# Substitutions in a minibinder against NrdH-redoxin

The starting design is a 67-residue minibinder that lays its first strand alongside a strand of NrdH-redoxin, a small redox protein from Actinomycetota.

Target sequence: MAPDTPTLTVYCRPWCPDCRRALAWLDEHDIAYVEVDVDADPDARNRAASHNLGALHTPTFELGDDVCIDFRPERLKELLGL

Starting binder: MKIIARFTSRFQGRRVTVYLTNEGELYYKADRPFEDEAEMRAFERWFRRVAPELYRRGRFRLRPLNA

Binder residues I4, R6 and T8 make backbone hydrogen bonds with target D37, E35 and Y33, respectively, while binder F7 rests against target T7, A32 and V34. The binder's R6, R10 and R15 form salt bridges with the target's E35, D30 and D27, and the backbone of V50, in its first helix, hydrogen-bonds to target T7.

All structures and binding effects here are computed, and none has been measured. Each design is made from the best one so far, called the parent.

## S9M

S9, in the binder's first strand, sits against target A32. With methionine there, the design is predicted to bind more weakly, so serine stays. No reliable pose emerges to show new contacts, but a long side chain may be hard to fit so close to the target.

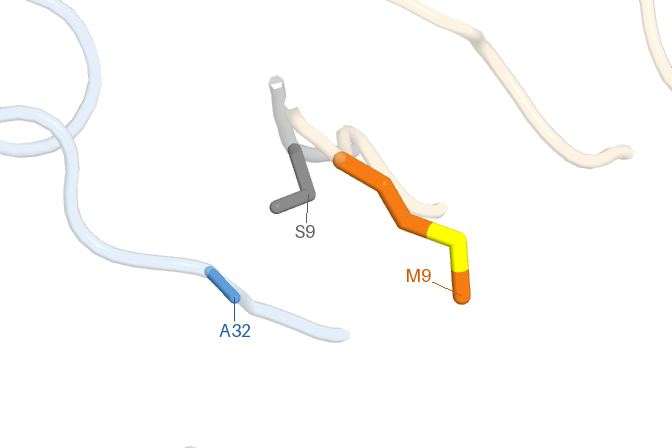
S9M beside target A32, with the old side chain in gray, the new one in orange and the target in blue. Dashes in these pictures mark polar contacts in a single prediction; the discussion ignores those that don't recur across predictions.

## R49M

R49, in the binder's first helix, only grazes target P3. Predicted binding is about the same with methionine, and the parent is kept. M49 brushes target M1 and A2, and binder R15 settles against target D27. Such glancing contacts with the target's N-terminus probably contribute little.

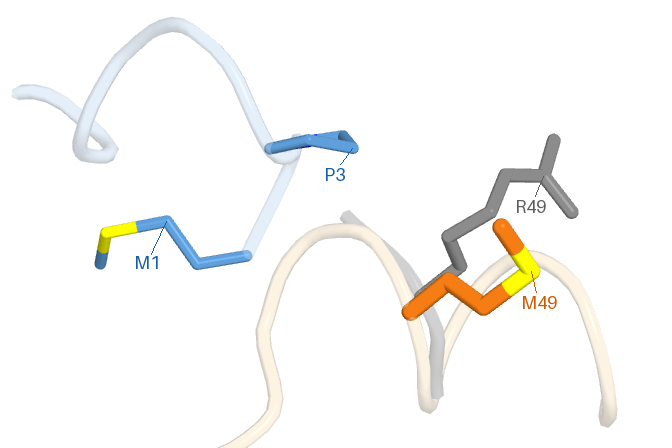
R49M with target M1 and P3.

## F7W

Tryptophan replaces the first-strand phenylalanine that lies across target T7, A32 and V34. This design is predicted to bind more weakly and is dropped. Its placement on the target is uncertain, so I can only infer that the larger indole fits this patch less well than a phenyl ring.

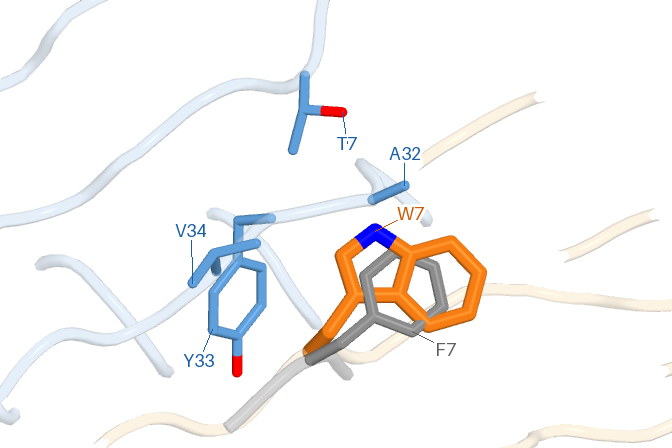
F7W among target T7, A32, Y33 and V34.

## T8N

Binder T8 pairs with the backbone of target Y33 and also leans against that residue. The asparagine version is predicted to bind more tightly and becomes the parent. N8 keeps both interactions and adds a hydrogen bond to Y33. Its amide reaches farther than threonine's hydroxyl, which may account for the gain.

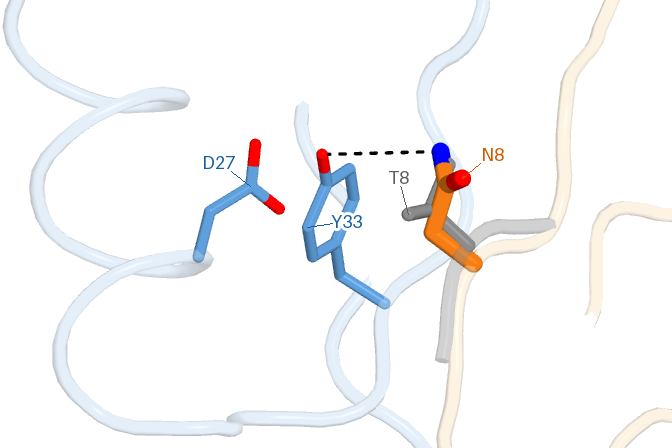
T8N with target D27 and Y33.

## V50N

V50, in the binder's first helix, hydrogen-bonds to target T7 through its backbone. Asparagine leaves predicted binding essentially unchanged and is not carried forward.

The bond survives, as a main-chain interaction often can. Elsewhere, binder F7 trades target T7 for Y33, binder S9 leaves target A32, and binder R15 loses a salt bridge that it makes to target D30 in the parent. These shifts have no clear net effect.

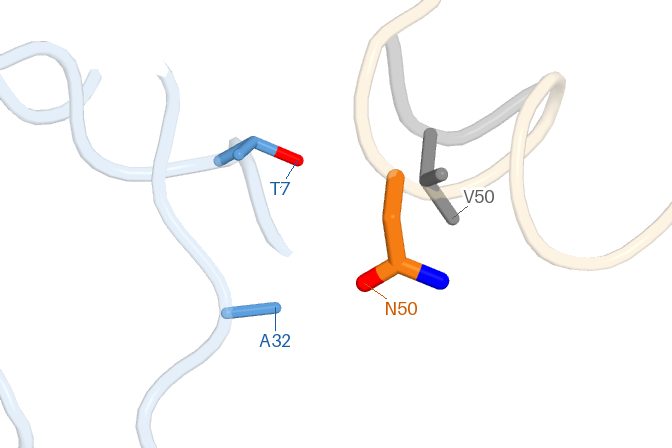
V50N near target T7 and A32.

## A5H/R57M

Binder A5, in the first strand, touches target V36, while R57, in the second helix, forms a salt bridge with target D41. Changing both gives about the same predicted binding, so the parent stands.

H5 contacts target V34 and V36 and hydrogen-bonds to D41, whereas M57 has no lasting target contact. The histidine may make up for the lost salt bridge, although neither substitution is tested alone.

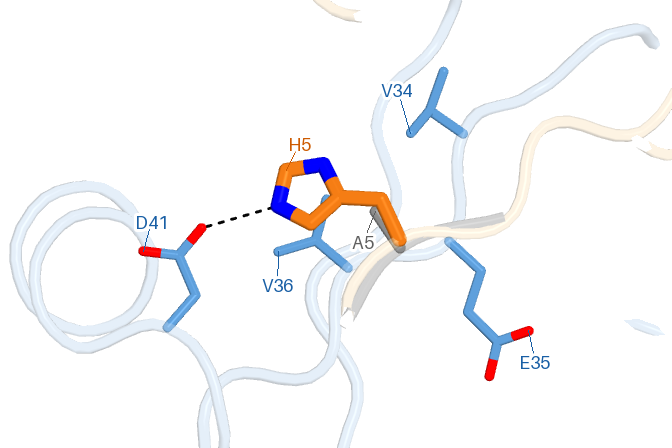
A5H with target V34, E35, V36 and D41.

## A5V/R10K

This design alters two first-strand residues: A5, next to target V36, and R10, salt-bridged to target D30. It is predicted to bind more weakly, and neither substitution is kept.

There is no dependable pose to inspect. Valine branches close to the backbone, and lysine keeps the charge with a different reach and hydrogen-bonding geometry, so either or both could be responsible.

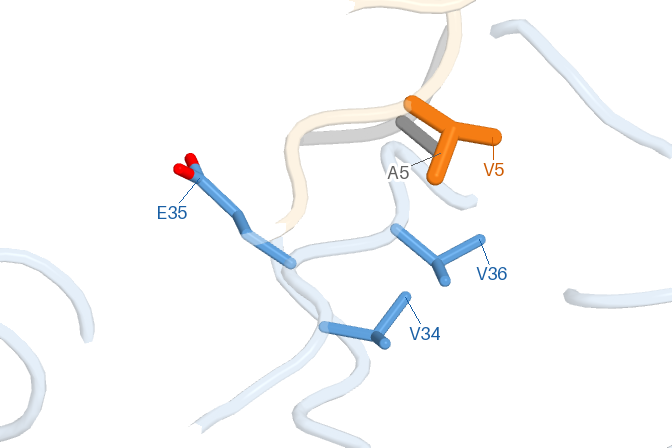
A5V beside target V34, E35 and V36.

## I4W

In the parent, first-strand I4 pairs with the backbone of target D37 and contacts A40. The tryptophan design is predicted to bind more weakly, so isoleucine remains.

W4 preserves both interactions and also reaches target D41, but binder R15 loses its salt bridge to target D30. Accommodating the big ring may disturb the far end of the interface.

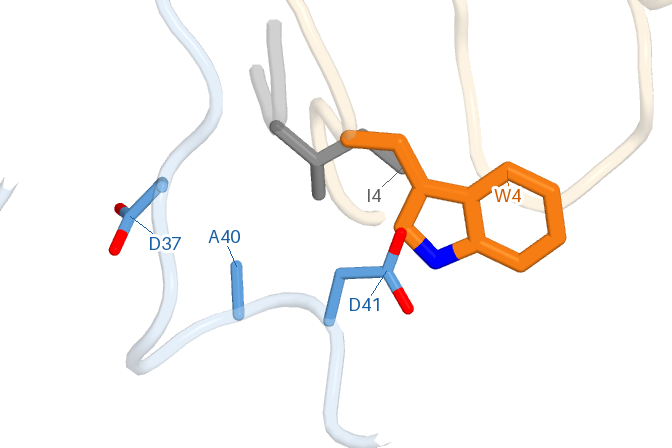
I4W with target D37, A40 and D41.

## A51F

A51 sits in a binder loop just after the first helix, in faint contact with target T7. With phenylalanine, the binder is predicted to bind more weakly, and the substitution is discarded.

F51 does lie against target T7 and V34, so the added contacts do not explain the loss. One possibility is that it crowds a surface already used by binder F7.

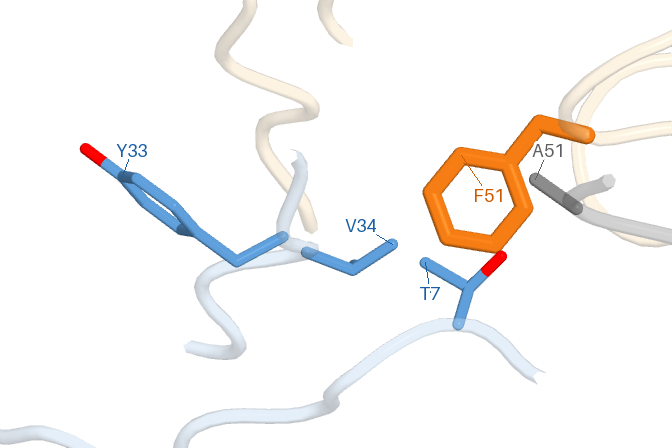
A51F near target T7, Y33 and V34.

## R49E

Here the charge is reversed at binder R49, which skims target M1 and P3 from the first helix. Predicted binding hardly moves, and arginine is retained. E49 makes only a light contact with target P3. Since positive, neutral and negative side chains all fare alike, this position appears peripheral.

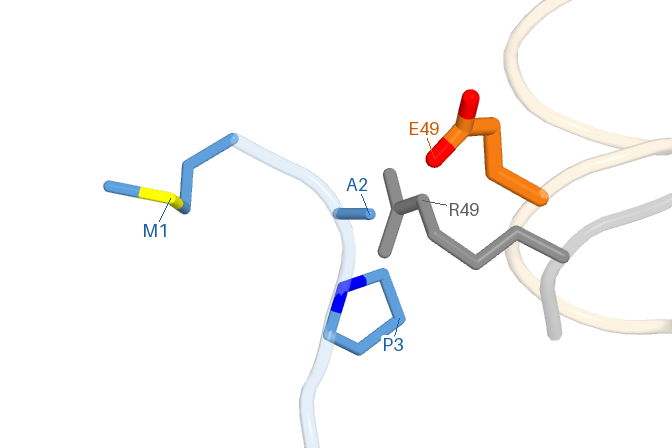
R49E with target M1, A2 and P3.

## R10P

Proline replaces R10, which forms a salt bridge with target D30 from the end of the binder's first strand. The design is predicted to bind more tightly and takes over as parent, now carrying T8N/R10P.

P10 rests against D30 with no charge pairing. Proline restricts the backbone, and at this position, beyond the hydrogen bonds that join the two strands, it may steady a useful shape without interrupting the pairing.

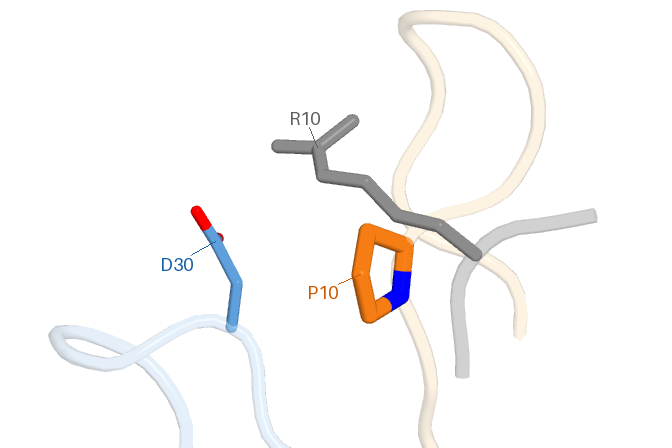
R10P beside target D30.

## A51F on the T8N/R10P parent

Binder loop residue A51 still only just reaches target T7, and phenylalanine is tried again. This time the design is predicted to bind far more weakly, so alanine stays. No convincing pose is found. Losses on two different parents suggest that the loop has little use for a bulky ring here.

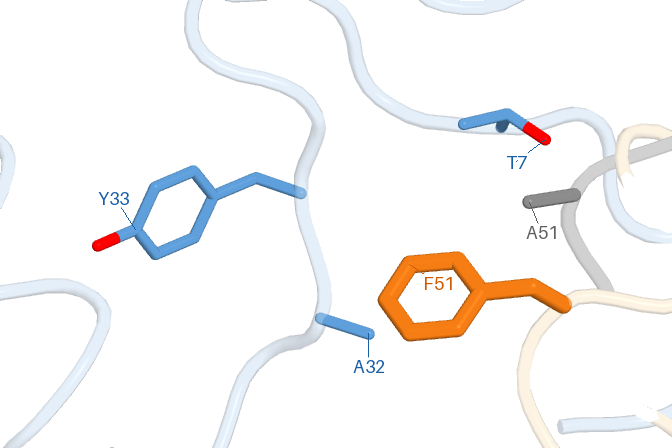
A51F with target T7, A32 and Y33.

## R15E

R15, on the binder's second strand, lies against target D27 and forms a salt bridge with it. Glutamate gives a design predicted to bind much more weakly, and it is set aside. The complex cannot be modelled with confidence. The likely cause is electrostatic, since an attraction is replaced by a carboxylate facing the target's acidic D27 and D30.

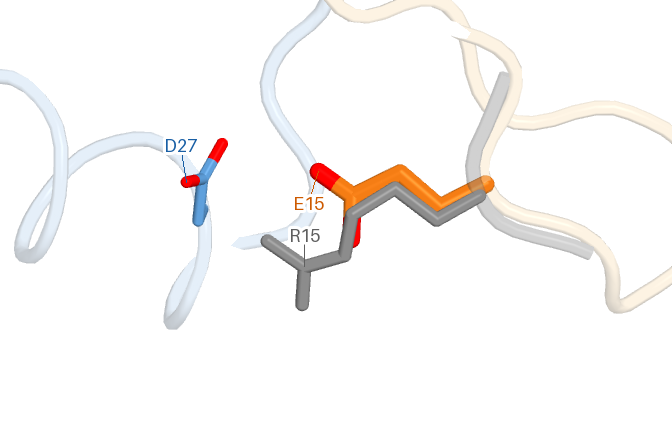
R15E near target D27.

## R6D

First-strand R6 holds target E35 through both a backbone hydrogen bond and a salt bridge. With aspartate, the binder is predicted to bind far more weakly, leaving the parent in place.

Again there is no trustworthy pose. Aspartate would put a negative charge opposite E35, and it is also a poor strand former, so both interactions may suffer.

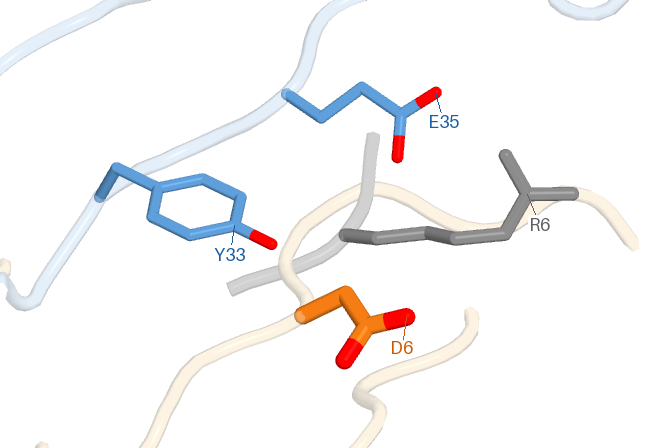
R6D with target Y33 and E35.

## K29E

K29 lies on the binder's third strand and has no persistent contact with the target. The glutamate design is predicted to bind more tightly, and K29E joins T8N/R10P in the parent.

E29 makes no steady contact either, so the interface does not explain the gain. An effect on the binder's own fold or charge balance is possible.

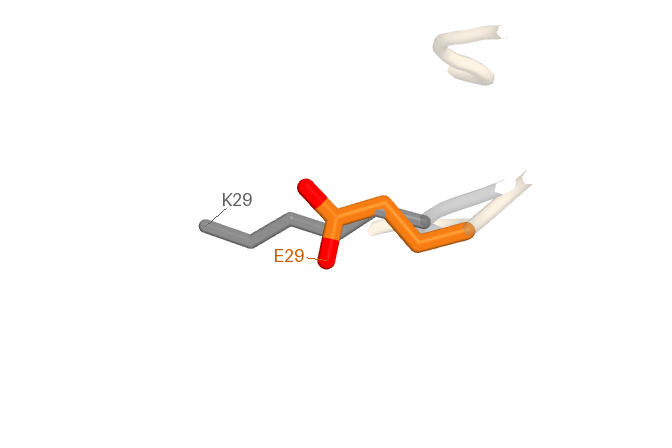
K29E, with no target residue close enough to be drawn.

## N8T

This substitution restores the starting threonine at binder position 8, where asparagine pairs with the backbone of target Y33 and sits against it. The reversion is predicted to bind much more weakly, so N8 is kept.

It yields no reliable pose, but it agrees with the earlier preference for asparagine. The extra hydrogen bond to Y33 is not evident in this parent, so that bond is probably not the whole reason. Local backbone shape may matter too.

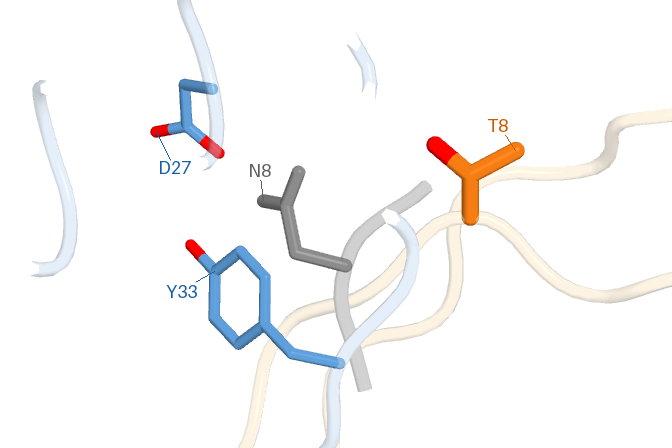
N8T beside target D27 and Y33.

## S9G/N22R

Binder S9 contacts target A32 from the first strand, while N22 sits in a binder loop with no stable target contact. The double substitution is predicted to bind far more tightly and becomes the parent.

G9 only brushes A32, but neighbouring binder P10 now rests on it. R22 finds no regular partner on the target. Glycine may let the strand bend and bring proline closer, which would fit the poor showing of methionine here. Still, the two substitutions arrive together, so neither can be given the credit.

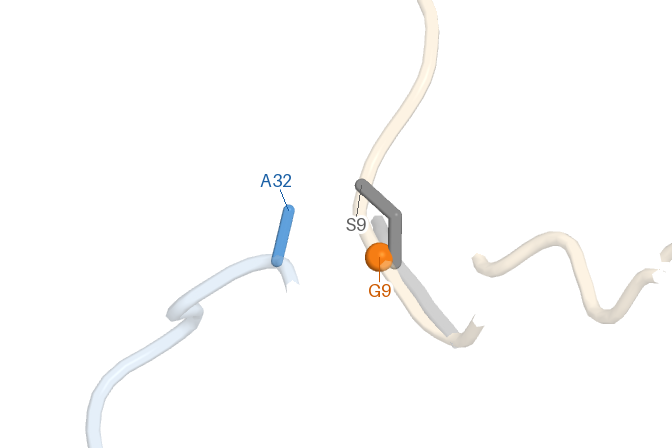
S9G next to target A32.

## R57E

R57, in the binder's second helix, is salt-bridged to target D41. With its charge reversed, the design is predicted to bind more weakly, and arginine stays.

E57 has no sustained target contact, and binder R56 picks up the salt bridge to D41. That stand-in may be why the loss is smaller than for the reversals at binder positions 6 and 15.

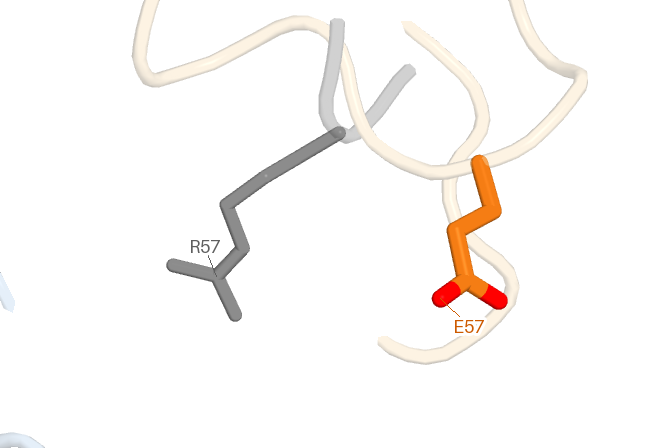
R57E, with no target residue near enough to show.

## The final design and what this target wants

The best design is the S9G/N22R parent, which carries T8N/S9G/R10P/N22R/K29E in all. It is predicted to bind far more tightly than the start, with a confidently modelled interface.

Final binder: MKIIARFNGPFQGRRVTVYLTREGELYYEADRPFEDEAEMRAFERWFRRVAPELYRRGRFRLRPLNA

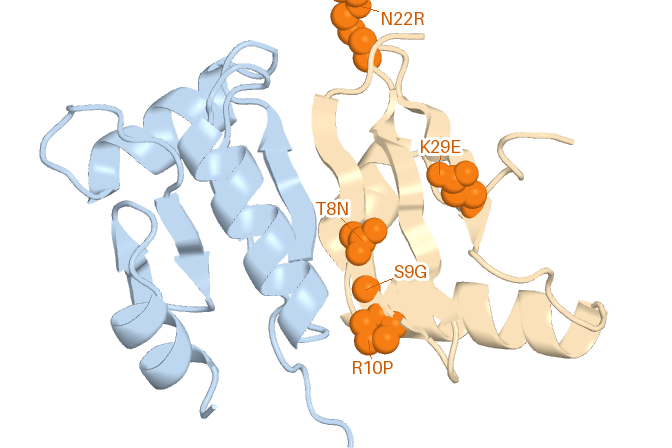
The whole final complex, with the target in pale blue, the binder in pale orange and side chains that differ from the start as orange spheres.

The predictions favor a binder strand whose positions 4, 6 and 8 pair with the backbone of target D37, E35 and Y33. Isoleucine is preferred to tryptophan at 4, and asparagine to threonine at 8. Modest nonpolar side chains support the pairing: binder A5 on target V36, binder F7 across target T7, A32 and V34, and binder L54 on target V34. Binder position 50 adds a backbone hydrogen bond to target T7 with either side chain tried.

At the strand's end, the models favor a small residue at binder position 9, followed by proline against target D30 and A32. The target's acidic residues are well served by arginines, with binder R6 meeting E35, R15 meeting D27 and D30, and R57 meeting D41. R6 also hydrogen-bonds to target Y33 and is favored over aspartate despite lying near the target's positive R20. Away from the interface, binder E29 helps for unclear reasons, and R22 is supported only in combination with G9.

The predictions argue against acidic residues at binder positions 6 and 15 and, less strongly, 57. They also disfavor the added bulk tried at 4, 7, 9 and 51, even where the larger side chain touches more of the target.